A phenylalanine near the end of the target chain sits at the heart of this binding site, among a cluster of aromatic side chains edged with positive charges. The target is the C-terminal domain of a probable glutathione S-transferase from tobacco, and the binder is a nanobody. All structures and binding outcomes here are computed, not measured.

The target sequence: DPYDRALARFWSKFLGDKVAAVVNTFFRKGEEQEKGKEEVYEMLKVLDNELKDKKFFVGDKFGFADIAANLVGFWLGVFEEGYGVVLVTSEKFPNFSRWRDEYINCSQVKESLPSRDELLAFFRARF

The starting nanobody: QVQLQESGGGSVQPGGSLTLSCAASGYIGDMLESGWFRQAPGKENEGVAAIKFELGDTTYADSVKGRFTISRDNAKDTVYLRMNSLKPEDTAIYYCASFVIPDENDLLSLYWGQGTQVTVSS

This is the structural model for those sequences.
């Protein structure tokens, strides 16, 4: 479906442009870190509004836009838990939180993602 | 394809020193964080030391603090683990891991090396 493909391409681009903000949030300090947090919060607001009446980004079915959301569906949570930072709560971002729970449990995602436990061992249990 | 290659392992007597190297290749962008991990026979993998490249922050397991130093050679994309005052309990396979900024089409990724043996025999 051309509309679904265009929507998937838009969200892929939007999320791709936010990699630097996520990196700054978890891997920098000071002003760059605070700016990264602000950009991540603004990103989450946009995603939460988009998911208000949708199970997935392109409607009721898991699709390419959801696969492209690996940054926020998987890595953001790993970094939050690994570094002990809370950015996402269901009080602030209820629709995004619900979508993230669905994302992690999708078979298409589980088969292609690295082990969360191995990643947390890298970031958290180093010590 | 990102590849990590450890070297510098070997056998040493208690109290000795070794320096491990982890050379990274095949990536576009920068390493964000690297770490050394070890697995002794019959034990789980444990973290030893880590370095965040932009911040320069280092962290160490309590069992190695004061004896081990992690560092980076930015010119060669190599991470080092200098191990002094080695003890028999440091005997393990040592692995490096690096968290890398993806290229324009890939997501963030964690890569592991194949490991290098360190043996401290009494």
């Amino acid at each position: 479906d051309p509309y679904d493909r265009a929507l998937a391409r838009f969200w892929s681009k939007f999320l791709g442009d936010k990699v630097a903000a996520v990196v700054n949030t978890f891997f920098r300090k000071g002003e760059e870190q605070e700016k990264g947090k602000e950009e991540v919060y603004e990103m989450l607001k946009v995603l939460d509004n988009e998911l208000k009446d949708k199970k997935f980004f392109v409607g009721d079915k898991f699709g390419f836009a959801d696969i492209a959301a690996n940054l926020v569906g998987f890595w953001l949570g790993v970094f939050e838990e690994g570094y002990g930072v809370v950015l996402v709560t269901s009080e602030k971002f209820p629709n995004f939180s619900r979508w993230r729970d669905e994302y992690i449990n999708c078979s298409q995602v589980k088969e292609s993602l690295p082990s969360r436990d191995e990643l947390l061992a890298f970031f958290r249990a180093r010590f | 394809q990102v590849q990590l290659q450890e070297s510098g392992g070997g056998s040493v007597q208690p109290g000795g020193s070794l320096t491990l190297s982890c050379a990274a290749s095949g990536y576009i962008g920068d390493m964000l964080e690297s770490g050394w991990f070890r697995q002794a026979p019959g034990k789980e993998n444990e973290g030893v030391a880590a370095i965040k490249f932009e911040l320069g922050d280092t962290t160490y397991a309590d069992s190695v603090k004061g004896r081990f130093t992690i560092s980076r050679d930015n010119a060669k994309d190599t991470v080092y683990l200098r191990m002094n005052s080695l003890k028999p309990e440091d005997t393990a396979i040592y692995y490096c891991a690096s968290f890398v900024i993806p290229d324009e089409n890939d997501l963030l990724s964690l890569y592991w090396g194949q490991g290098t043996q360190v043996t401290v025999s009494s």

Numbering runs sequentially along each chain, not by an antibody scheme, making that phenylalanine Phe122. The binder's CDR3 loop lies against it and the target's Trp75 and Phe79, while CDR1 meets target Phe27 and CDR2 reaches target Arg28 and Lys29. This starting design is the first running best.

In round 1, with Pro102Asp in place, the binder is predicted to outbind the running best. Neither side chain at this CDR3 position keeps in touch with the target. Binder Leu110 gains target Glu118 and binder Leu107 leaves target Asn70, but these shifts offer no clear explanation. The change is kept.

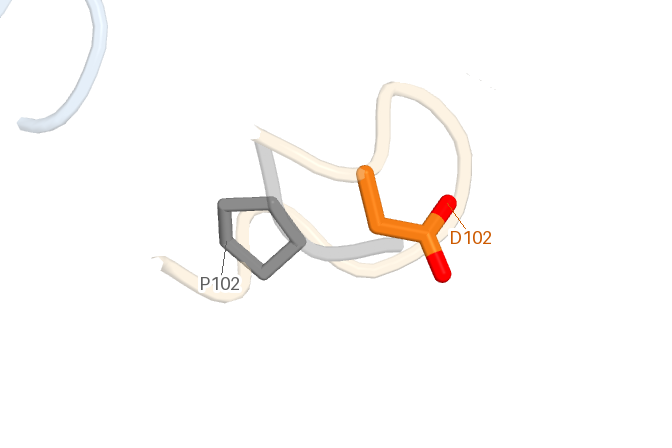
Pro102Asp, with the old side chain gray and the new one orange; target residues, blue in other close-ups, are too distant to appear. These views use one predicted model apiece and draw its polar contacts as dashes; the discussion ignores those that don't recur across predictions.

Round 2's Leu108Pro variant, set against the running best, is a weaker binder in the model. This CDR3 position still meets target Trp75 and Phe79, but binder Lys52 loses its hydrogen bond to the backbone of target Phe26. Proline may constrain the loop unfavorably.

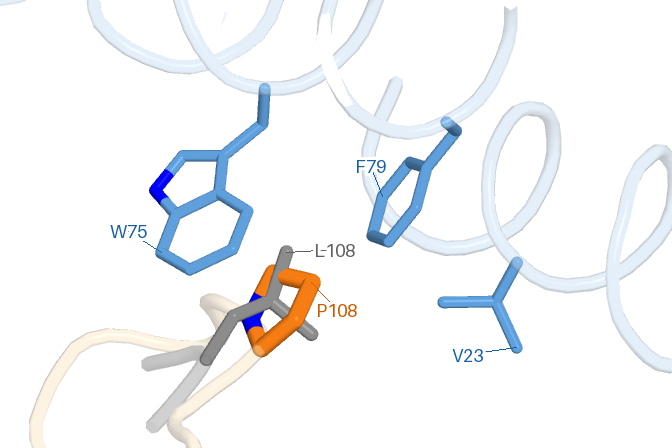
Leu108Pro beside target Val23, Trp75 and Phe79.

Leu55Val, in round 3, greatly enhances predicted affinity and is carried forward. In CDR2, leucine rests on target Lys29, whereas valine also touches Arg28. Binder Glu33 picks up target Phe27 too. The shorter side chain may let the loop settle closer.

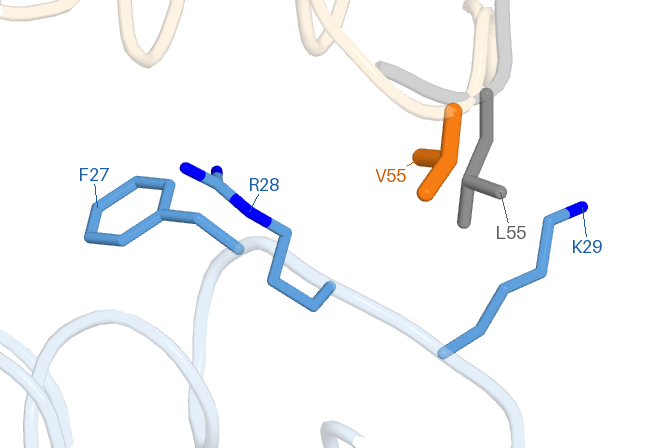
Leu55Val beside target Phe27, Arg28 and Lys29.

Round 4 brings Leu108Phe, and modelled target engagement improves. The ring keeps leucine's contacts with target Trp75 and Phe79 and adds Val23, plausibly filling this hydrophobic patch better. Nearby, binder Asp106 gains a backbone hydrogen bond with Trp75. This becomes the running best.

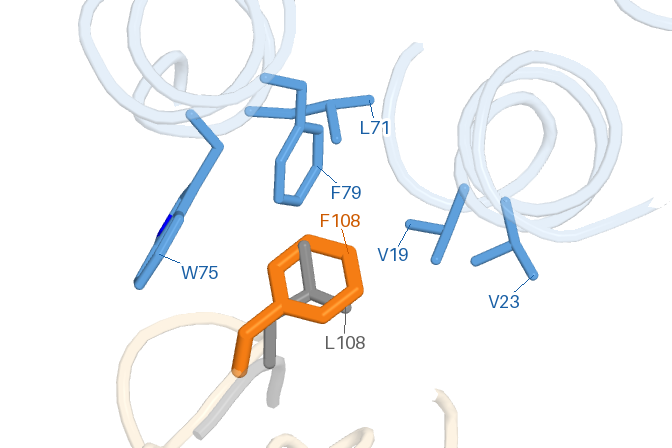
Leu108Phe among target Val19, Val23, Leu71, Trp75 and Phe79.

Relative to the running best, round 5's Lys52Trp is predicted to disfavor complex formation and is dropped. The CDR2 lysine lies against target Tyr83 and hydrogen-bonds to the backbone of target Phe26. Tryptophan stays on Tyr83 and bonds to it instead, apparently a poor trade.

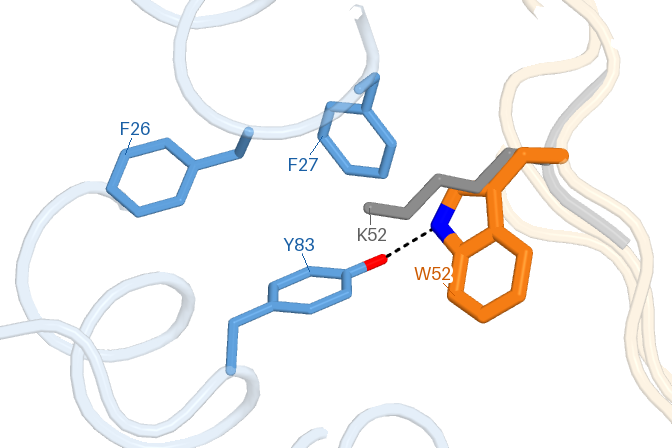
Lys52Trp beside target Phe26, Phe27 and Tyr83.

With Phe108Val in place in round 6, the binder is expected to fall far short of the running best. Valine touches target Trp75 and Phe79 but misses Val23, and binder Asp106 loses its bond to Trp75. The patch seems to reward a larger side chain, so phenylalanine stays.

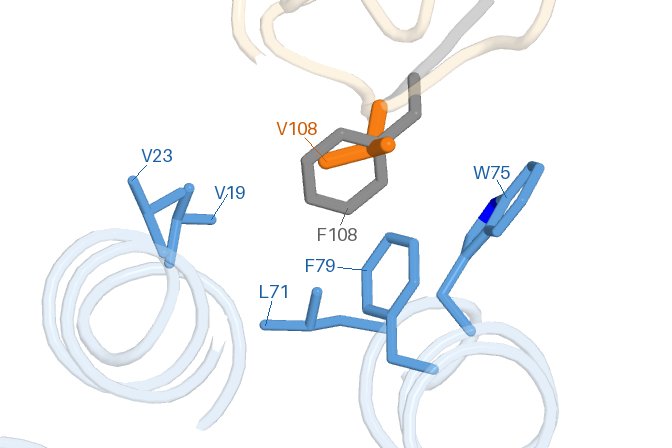
Phe108Val among target Val19, Val23, Leu71, Trp75 and Phe79.

Round 7's Leu107Val variant is a roughly equivalent binder in the model and is not adopted. The CDR3 leucine touches target Val19, Leu71 and Trp75, while valine makes no lasting contact. That packing appears to contribute little.

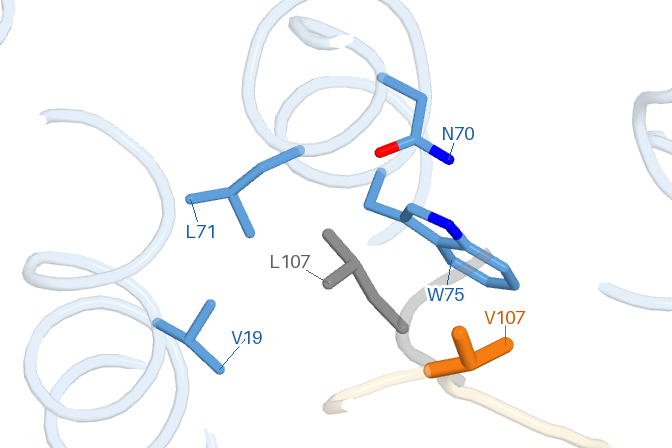
Leu107Val near target Val19, Asn70, Leu71 and Trp75.

Ser34Lys, in round 8, diminishes predicted affinity and is set aside. The CDR1 serine only grazes target Phe122, and lysine finds no stable partner on the target. The contacts leave this loss unexplained.

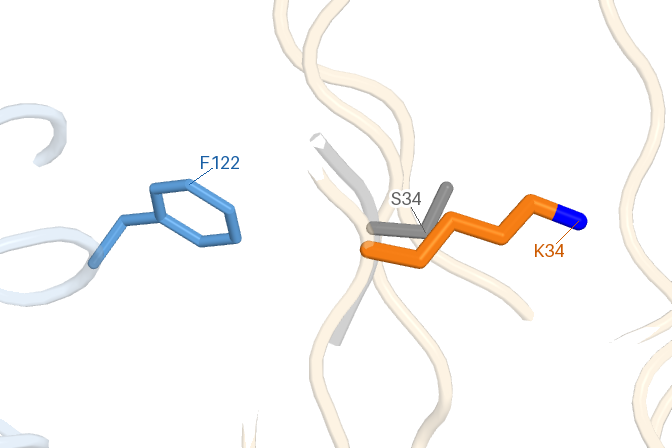
Ser34Lys near target Phe122.

Round 9 tries Leu32Phe, which reduces modelled engagement and is discarded. This CDR1 position keeps target Phe27 and adds Val23, but binder Asp106 and Leu107 both lose hold of target Trp75. The larger ring may gain its contact at CDR3's expense.

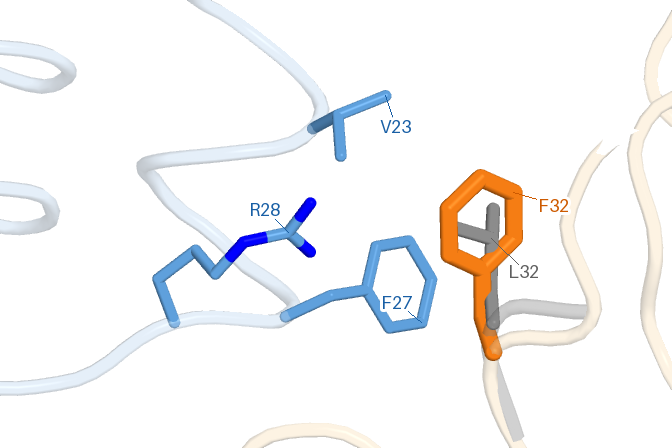
Leu32Phe beside target Val23, Phe27 and Arg28.

In round 10, Leu107Phe is predicted to leave complex formation about the same. The ring retains target Val19, Leu71 and Trp75 and adds Asn70. Extra contact here brings no evident benefit, so leucine remains.

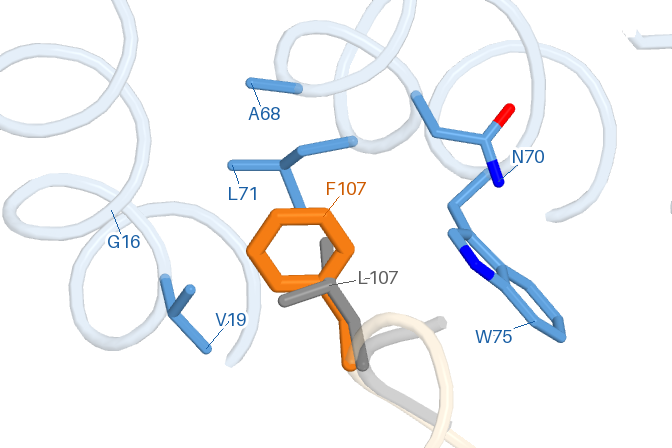
Leu107Phe with nearby target residues, including Val19, Asn70, Leu71 and Trp75.

With Leu107Ile in place in round 11, the binder is expected to match the running best, which stands. Isoleucine holds on to target Val19 and Leu71 but gives up Trp75, again suggesting a tolerant position.

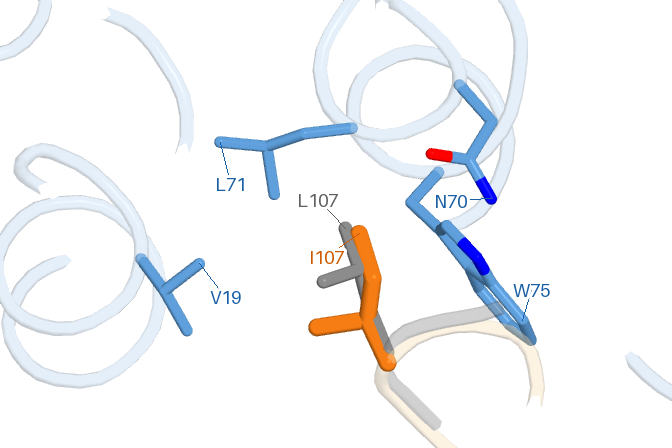
Leu107Ile near target Val19, Asn70, Leu71 and Trp75.

Round 12's Leu110Trp variant is a far weaker binder in the model and is rejected. The CDR3 leucine nestles against target Glu118, Leu119 and Phe122, whereas tryptophan touches Pro114 and Leu119. Binder Trp112 also loses its hydrogen bond to Glu118. The indole is probably too bulky for leucine's seat.

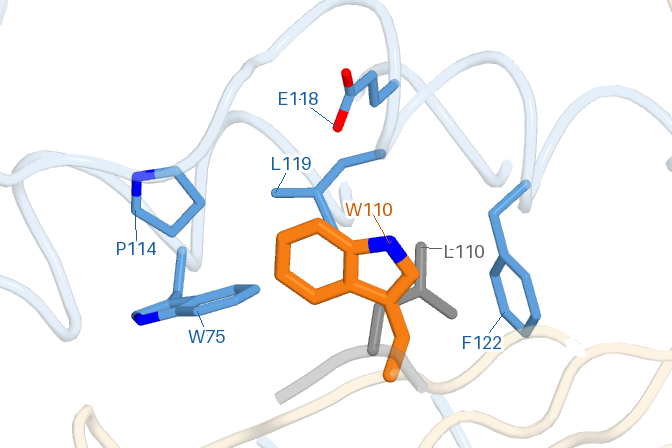
Leu110Trp among target Trp75, Pro114, Glu118, Leu119 and Phe122.

Gly35Ser, in round 13, leaves predicted affinity essentially intact. In CDR1, serine leans on target Phe122, which glycine merely brushes. So small an addition seems to matter little, and it is not kept.

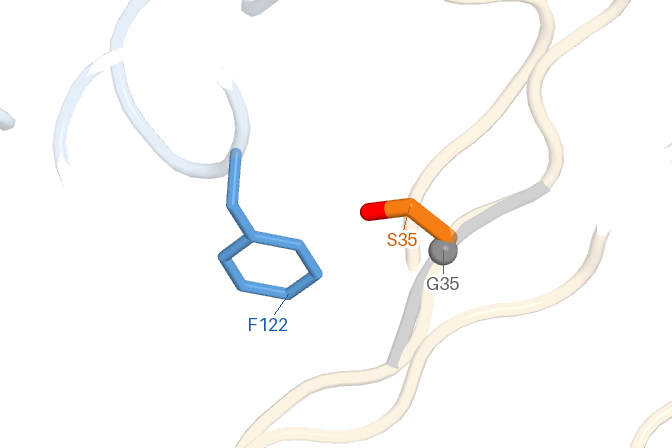
Gly35Ser beside target Phe122.

Round 14 introduces Glu33Leu, and modelled engagement falls. The CDR1 glutamate touches target Phe27 and Phe122, hydrogen-bonds to Tyr83 and forms a salt bridge with Arg126. Leucine offers only nonpolar contact with target Phe122 and Phe123, which likely cannot replace those polar links. Glutamate stays.

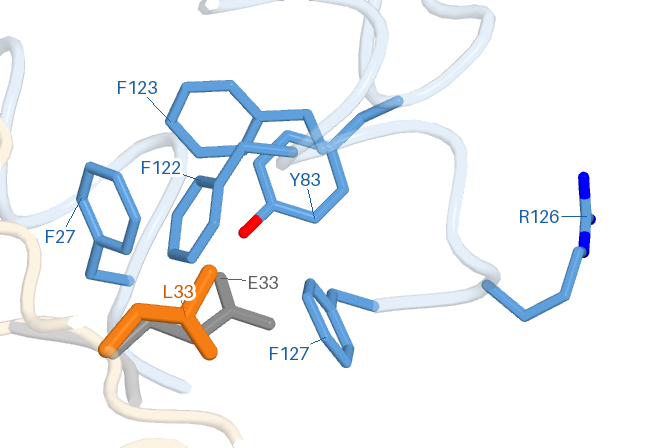
Glu33Leu among target Phe27, Tyr83, Phe122, Phe123, Arg126 and Phe127.

Relative to the running best, round 15's Ala50Trp leaves computed complex formation much as it was and is passed over. The CDR2 alanine touches only target Arg126. Tryptophan adds target Ala125 and Phe122, hydrogen-bonding to the latter's backbone. The contacts do not explain why this earns nothing.

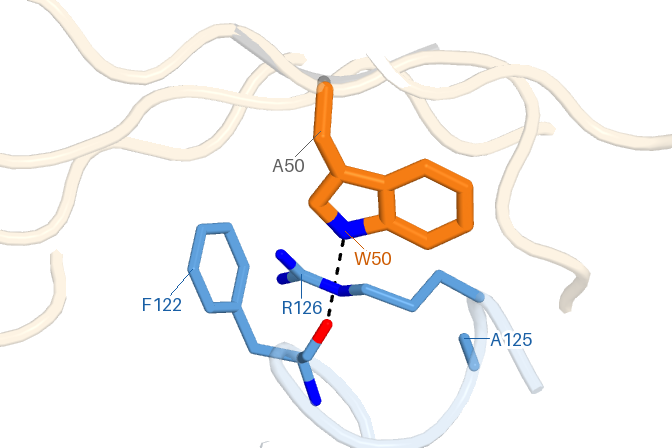
Ala50Trp beside target Phe122, Ala125 and Arg126.

With Thr59Tyr in place in round 16, the binder is predicted to roughly equal the running best. Tyrosine extends this CDR2 position's reach from target Arg126 to Phe127, but the very end of the chain may offer little purchase. Threonine is retained.

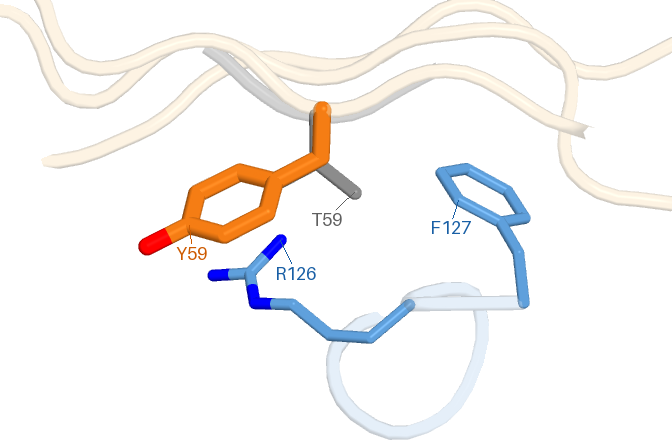
Thr59Tyr beside target Arg126 and Phe127.

Round 17's Leu107Asp variant is a comparable binder in the model, so the running best is unchanged. Aspartate abandons target Val19, Leu71 and Trp75, and binder Asp106 loses its bond to Trp75. Even a charge seems acceptable here, perhaps because it can face solvent.

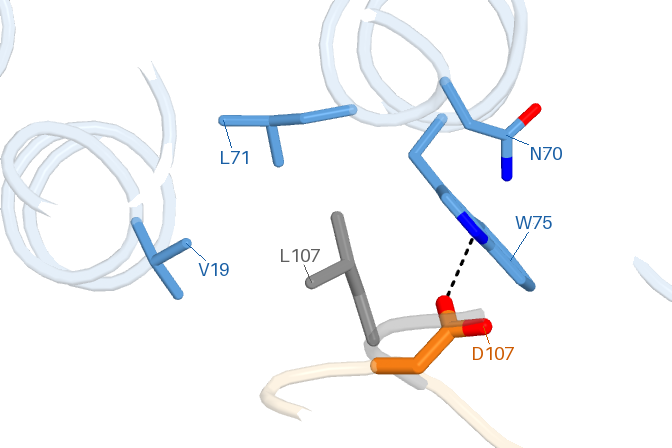
Leu107Asp near target Val19, Asn70, Leu71 and Trp75.

Glu33Trp, in round 18, sharply diminishes predicted affinity and is dropped. Tryptophan lies against target Phe27, Phe122 and Phe123 but forfeits the polar links to Tyr83 and Arg126. Binder Lys52 and Trp112 lose their hydrogen bonds to the target as well, suggesting that the bulk disturbs the wider interface.

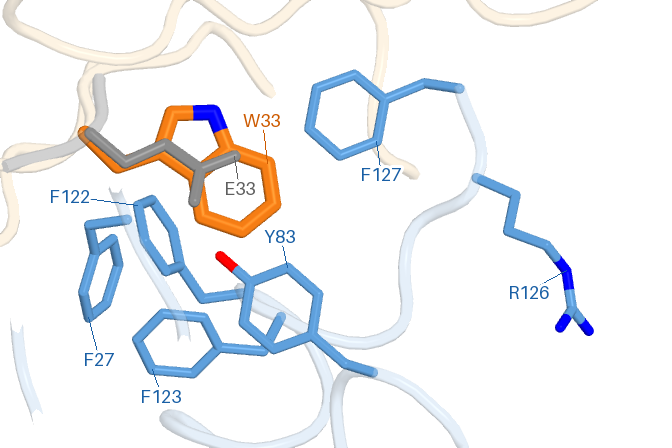
Glu33Trp among target Phe27, Tyr83, Phe122, Phe123, Arg126 and Phe127.

The best design overall combines Pro102Asp, Leu55Val and Leu108Phe. It is predicted to bind far better than the starting nanobody, and its interface is modelled with confidence.

Its sequence: QVQLQESGGGSVQPGGSLTLSCAASGYIGDMLESGWFRQAPGKENEGVAAIKFEVGDTTYADSVKGRFTISRDNAKDTVYLRMNSLKPEDTAIYYCASFVIDDENDLFSLYWGQGTQVTVSS

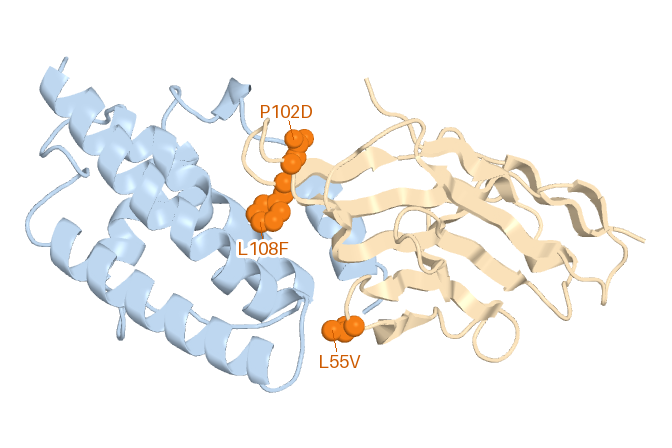
The final complex, with the target pale blue, the binder pale orange and the changed side chains as orange spheres.

What does this target want from a binder? The predictions favor well-fitted hydrophobic side chains over its aromatic core. Binder Phe99 spans that core, although no round tests it. At binder position 108, facing target Val23, Trp75 and Phe79, phenylalanine does better than leucine, valine or proline. At 110, leucine suits the surface around target Leu119 and Phe122 far better than tryptophan.

Around that core, the predictions favor specific polar partners: binder Glu33 for target Tyr83 and Arg126, and binder Lys52 for the backbone of target Phe26. They also prefer a compact valine at binder position 55 and, for unclear reasons, aspartate at 102. Position 107 tolerates every replacement tried, and enlarging 35, 50 or 59 adds contact without predicted gain.

The binder changes to avoid, by these predictions, are a hydrophobic replacement at 33, a lysine at 34, a valine or proline at 108, and bulky aromatic rings at 32, 52 or 110.